Shaping a nanobody against a PaaI family thioesterase

A tryptophan on one of the target's strands was the landmark of this site, with a helix lying alongside and polar loops around the edges. The target was a PaaI family thioesterase from Peribacillus tepidiphilus, and the binder was a nanobody. All structures and binding outcomes here are computer predictions, not measurements.

Target sequence: MQKASLQEIQDLLINLPNEDIEIIQNVVKKLVLNKDNKNTYIHKILGLEKEWRNDTLIMRMPITPLSHNTLGAVHGGIIATLLDTTMGTHANSSILPEQATVTVDLQIRYLKVANGKELTCKSRIIQKGKNIVVTEGKVLKEDGKVCAIATGSFFIIPKK

Starting nanobody: QVQLQESGGGLVQAGGSLRLSCAASGSLDGIVSMGWYRQAPGKEREFVATITINRFTIYADSVKGRFTISRDNAKNTVYLQMNSLKPEDTAVYYCAVYRLEGVDPLSSKVYWGQGTQVTVSS

The two are predicted to dock like this:
């Protein structure tokens, strides 16, 4: 990275409030911790962790100020990202290694305010066809209450 | 890291049967599918069959109806029951294990076994 580029970042940071600096520190720490893995930047920054329970894929996401909306709850777009990642990864687990899945649609119904320290997303395969995988997902709070539900379709393409 | 040990290959007469096994060891937390590929002399490696963590089975058209893939989760072992064998099935059969390395759908890595020879005489 060029020194002029670093100086520019320094100049921008010096004028930010402490809570903005804390968000930036968390992002930088997550990028450093994950510098060698193949996850996308959004997945690294959100702190996603996976678990398989039988044929259910579970993803956990810590709630941080980065993900807040204007009401202090998790932004609906971040919930959509959690759902898309969980459901898409699950669809990809049902196809050949030389294939990939791409999202065709994702329909979400937001049910409750998503707050607390962590969200859990669970995914289930509804149907696996020749060219498309259909999944459902739900996002839960720590107390088990459902914040959002979704269905999604994922098209099967060659991996290139 | 995943280590794979194949067994069950050999010489068999056309119309006969063989059962291949592949035992996985090492870092098993993230395996999303286990399956088989084969390579005949002078040909490219081709897909034979796979079974996913969701228990979907996928077969190449050339083996559909003759081969059956199954998995023993307790032993982390995948099996390929090969019936009605033809001389065209002669190849080195490779176990393949697909492991999700991160949370991203595209972060997957394929691990290969050493291969086991299957020879079908006419």

Numbering runs sequentially along each chain, without an antibody scheme. At the start, the nanobody's CDR1 and CDR2 loops met that tryptophan, the target's Trp52, while CDR3 reached toward the target's His43 and Lys50. Each variant carried one swap and was compared with the parent sequence, the best design up to that point.

The first variant put isoleucine in place of Leu100 in CDR3. The leucine rested against the target's Lys50 and Thr89 and made a backbone hydrogen bond to Lys50. Predicted affinity was much higher, and this became the parent sequence. Ile100 kept only the hydrogen bond, while the binder's Val103 and Leu106 gained contact with the target's Asn39 and Thr40, respectively. Isoleucine branches close to the backbone, which may have favored a better-fitting loop shape.

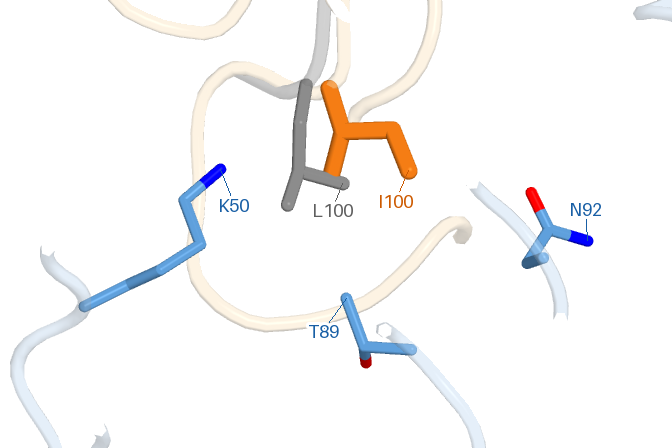
Isoleucine in place of Leu100 near the target's Lys50, Thr89 and Asn92, with the old side chain gray, the new one orange and target residues blue. Here and below, any dashes link polar atoms that lie close in one sampled model; the discussion ignores those that don't recur across predictions.

Next came glutamate in place of Thr52, a CDR2 residue lying against the target's Ser94. The variant came out far behind in the prediction, and the model could not place it with confidence. A longer, charged side chain probably had neither room nor a partner beside the helix.

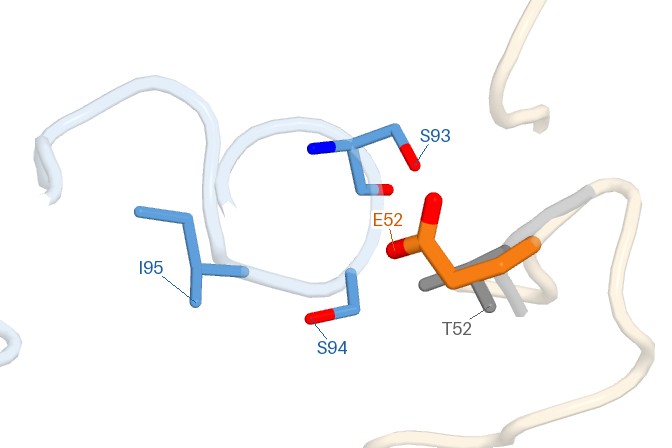
Glutamate in place of Thr52, with the target's Ser93, Ser94 and Ile95.

Arginine was then tried in place of Tyr98 in CDR3, where the tyrosine hydrogen-bonded to the target's Asn92 and leaned on Pro97. The modelled interaction got stronger, and the swap was kept. Arg98 preserved both contacts and added a hydrogen bond to the backbone of Asn92, while the binder's Ile100 settled against the target's Lys50. Arginine's flexible reach and multiple donors likely suited the oxygens exposed near the helix end.

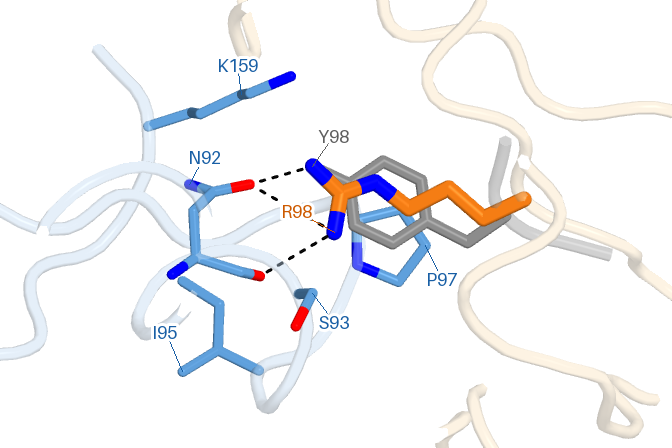
Arginine in place of Tyr98, with the target's Asn92, Ser93, Ile95 and Pro97.

Another variant had glycine in place of Ile100, which both touched the target's Lys50 and bonded to it through the backbone. Predicted affinity fell sharply, and no reliable binding arrangement emerged. Glycine can make the same backbone bond, so the likelier problem was a looser CDR3, deprived of the bulk that leucine and isoleucine supplied.

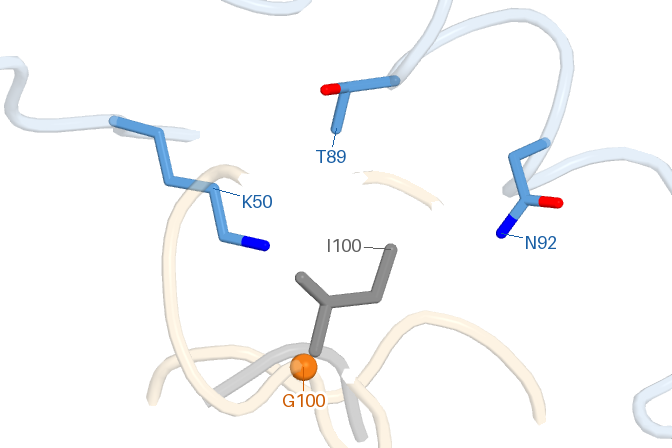
Glycine in place of Ile100, with the target's Lys50, Thr89 and Asn92.

Further along CDR3, aspartate went in place of Gly102, whose backbone also bonded to the target's Lys50. Predicted affinity was essentially unchanged, so the parent sequence stayed. Asp102 hydrogen-bonded to the target's Asn37 and Asn39, and the binder's Asp29 formed a salt bridge with Lys50. However, binder positions 100 and 102 let go of Lys50, and Val103 lost its bond to the target's Thr89. Gains and losses apparently cancelled.

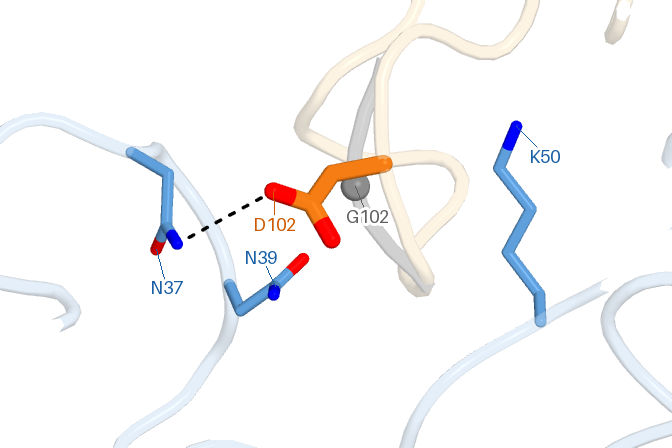
Aspartate in place of Gly102, with the target's Asn37, Asn39 and Lys50.

In CDR2, arginine was tested in place of Ile53, which sat against the target's Trp52. The two designs came out about level in the prediction, and isoleucine stayed. Arg53 still lay against the ring, and the binder's Ile100 picked up the target's Ser93. Arginine's hydrocarbon stem and flat tip can both cover an aromatic face, which may explain the tolerance.

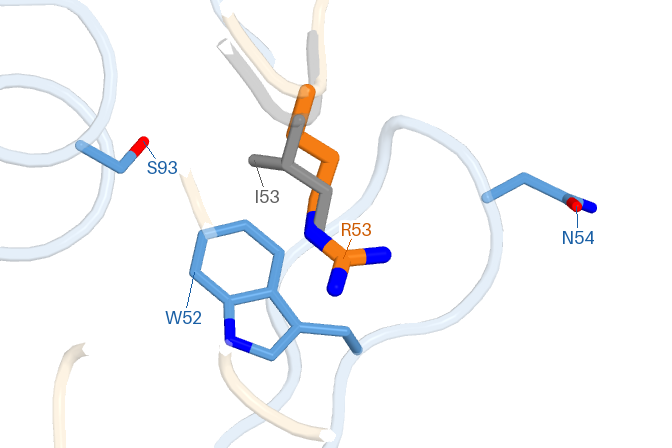
Arginine in place of Ile53, with the target's Trp52, Asn54 and Ser93.

Arginine was also tried in place of Val103. This CDR3 valine nestled among the target's His43, Leu48, Glu49 and Lys50, with backbone hydrogen bonds to Asn39 and Thr89. The swap was expected to reduce affinity greatly, and the model found no convincing complex. A recess that fitted valine probably could not hold a long, charged side chain.

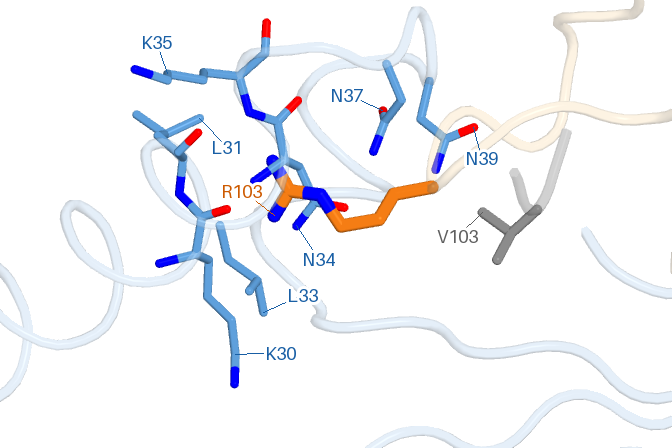
Arginine in place of Val103, laid onto the parent's pose, with the target's Lys30, Leu31, Asn34, Lys35, Asn37 and Asn39.

Next door, glutamine went in place of Asp104, which touched the target's Asn39 and His43 and hydrogen-bonded to His43 and to both the side chain and backbone of Thr40. The modelled interaction got weaker. Gln104 merely rested on His43, and a new contact between the binder's Ile100 and the target's Thr89 did not compensate. Being longer and neutral, glutamine seemed unable to reproduce the carboxylate's bonds.

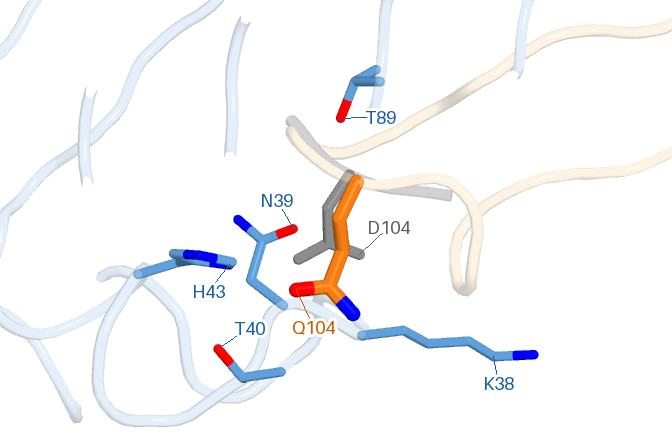
Glutamine in place of Asp104, with the target's Lys38, Asn39, Thr40, His43 and Thr89.

Alanine in place of Pro105 changed a CDR3 residue that lay on the target's Thr89 and Asn92. Predicted affinity hardly moved, and the proline was retained. Ala105 reached only Asn92, and the binder's Val103 lost its contact with the target's His43 and its bond to Thr89. Those particular contacts, and the proline ring itself, appeared dispensable.

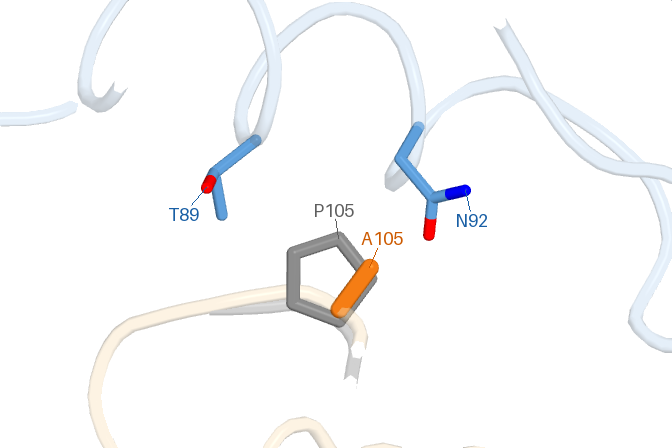
Alanine in place of Pro105, with the target's Thr89 and Asn92.

Back in CDR2, threonine was put in place of the binder's Asn54. The asparagine hydrogen-bonded to the target's His90 and the backbone of its Asp55, and also touched Ile125. This variant came out behind in the prediction. Thr54 kept only the Ile125 contact, suggesting that its shorter side chain could not reach the polar partners available to an amide.

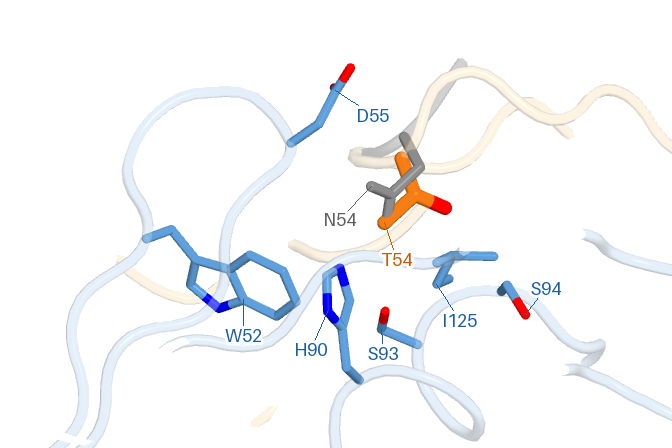
Threonine in place of the binder's Asn54, with the target's Trp52, Asp55, His90, Ser93, Ser94 and Ile125.

In CDR1, arginine went in place of Gly30, which had no consistent contact with the target. Predicted affinity was far lower, and the complex could not be modelled with confidence. The contacts did not explain this. The loop may have needed a backbone shape that glycine adopts easily, or arginine may have crowded the target's nearby Lys50 and Trp52.

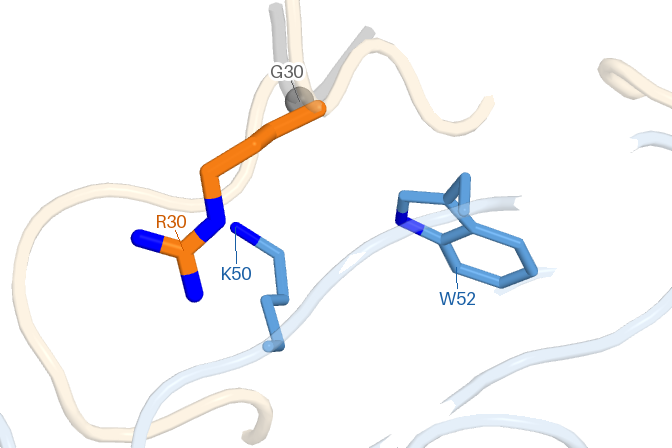
Arginine in place of Gly30, laid onto the parent's pose, with the target's Lys50 and Trp52.

Leucine was then tried in place of Asp104, the CDR3 residue bonded to the target's Thr40 and His43. The swap was expected to reduce affinity. Leu104 touched the target's Asn39, Thr40 and His43 without hydrogen-bonding to them, and the binder's Val103 lost its hold on the target's His43, Glu49 and Thr89. Together with the glutamine result, this suggested that the spot needed a short, charged acceptor, and that filling the space was not enough.

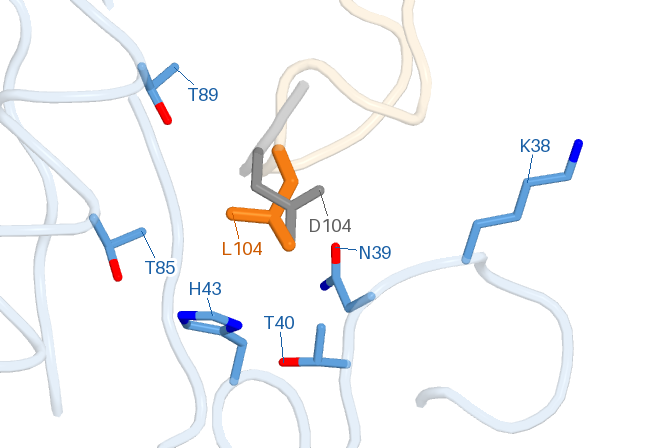
Leucine in place of Asp104, with the target's Lys38, Asn39, Thr40, His43 and Thr89.

Phenylalanine in place of Leu106 enlarged a CDR3 side chain lying along the target's Lys38, Asn39 and Thr40. The modelled interaction was about as strong as before, and leucine stayed. Phe106 touched only Thr40, so this polar loop seemed to offer an aromatic ring no extra purchase.

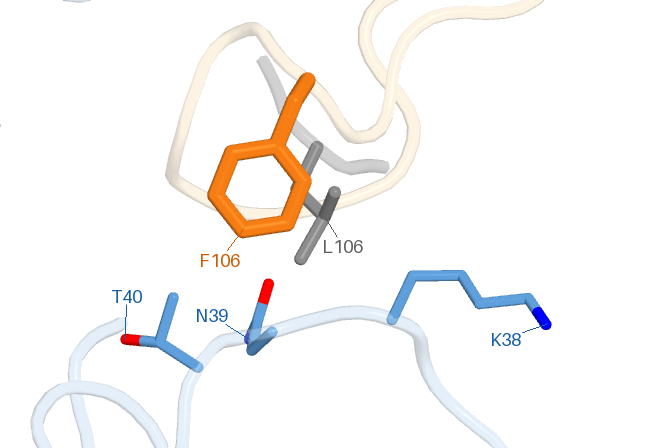
Phenylalanine in place of Leu106, with the target's Lys38, Asn39 and Thr40.

Beside it, threonine went in place of Ser107, which only grazed the target's Lys38 and Asn39. The prediction showed no real difference, and the swap was not kept. Thr107 sat more firmly against both residues, and the binder's Asp104 gained a backbone hydrogen bond to Asn39. Such additions at the rim were probably too exposed to matter.

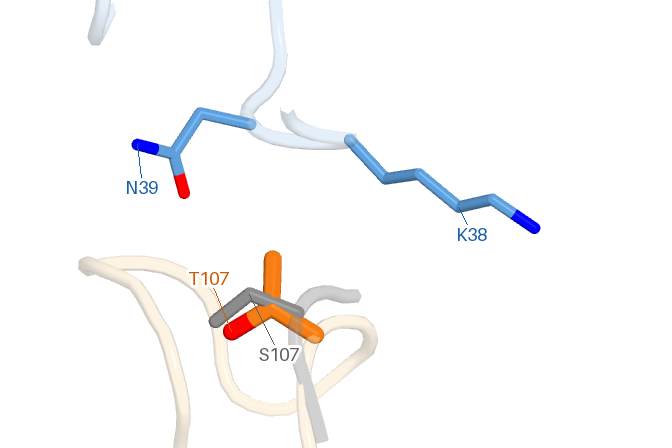
Threonine in place of Ser107, with the target's Lys38 and Asn39.

Isoleucine was tested in place of Val32, the CDR1 residue tucked against the target's Trp52 and Ser93. The modelled interaction got much weaker. Ile32 touched the same residues, so the contacts alone gave no explanation. One possibility is that the fit was already tight and the extra carbon strained it.

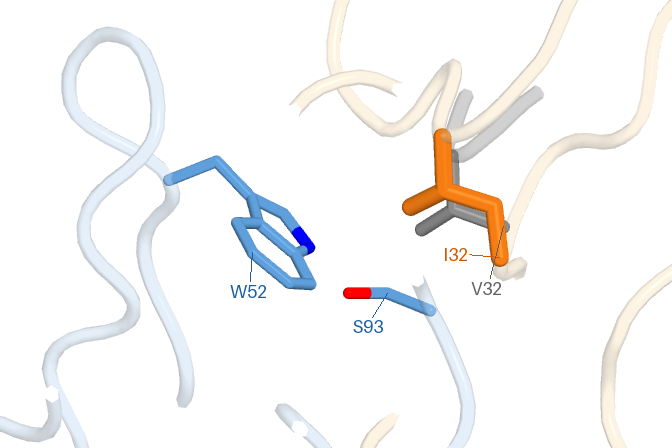
Isoleucine in place of Val32, with the target's Trp52 and Ser93.

Proline was put in place of Arg55 in CDR2. The arginine had formed a salt bridge with the target's Asp55 in the starting design but had no lasting contact in the parent sequence. The variant came out ahead in the prediction and was kept. Pro55 also stayed clear of the target, but the binder's neighboring Asn54 gained contact with the target's Ser94. Proline may have stiffened the turn in a useful shape.

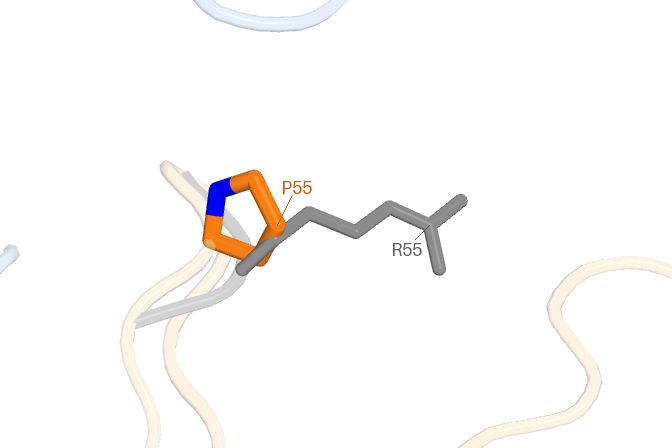
Proline in place of Arg55, with no target residue close enough to be drawn.

That variant was the best design overall, combining Pro55, Arg98 and Ile100. Its interface was modelled with confidence, and its predicted affinity was much higher than that of the starting nanobody.

Final nanobody: QVQLQESGGGLVQAGGSLRLSCAASGSLDGIVSMGWYRQAPGKEREFVATITINPFTIYADSVKGRFTISRDNAKNTVYLQMNSLKPEDTAVYYCAVRRIEGVDPLSSKVYWGQGTQVTVSS

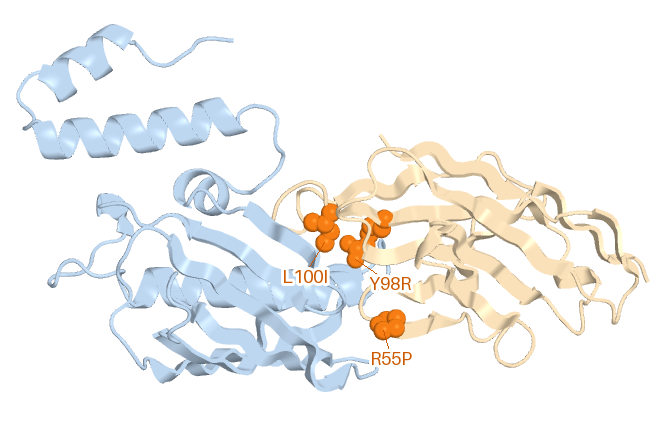
The final complex, with the target pale blue, the binder pale orange and the side chains that differ from the start as orange spheres.

For this target, the predictions favor compact side chains where the fit looks close: binder Val32 against the target's Trp52 and Ser93, Thr52 against Ser94, and Val103 in the recess by His43 and Leu48. They favor well-placed polar groups too: binder Asp104 for the target's Thr40 and His43, Arg98 for Asn92, and Asn54 by the helix, where it ended up bonded to Ser93. Isoleucine at binder position 100, beside the target's Lys50, proline at 55 and glycine at 30 were preferred, plausibly for loop shape. The binder's Tyr37, Phe47, Thr50, Phe56 and Ile58 covered the target's Leu96, Glu98, Ile125 and Lys128, though their importance went untested.

Binder positions 53, 102 and 105 to 107 tolerated the swaps tried without a predicted gain. The predictions argue against long, charged side chains at binder positions 30, 52 and 103, extra bulk at 32, glycine at 100, and swaps that give up the hydrogen bonds at 54 or 104.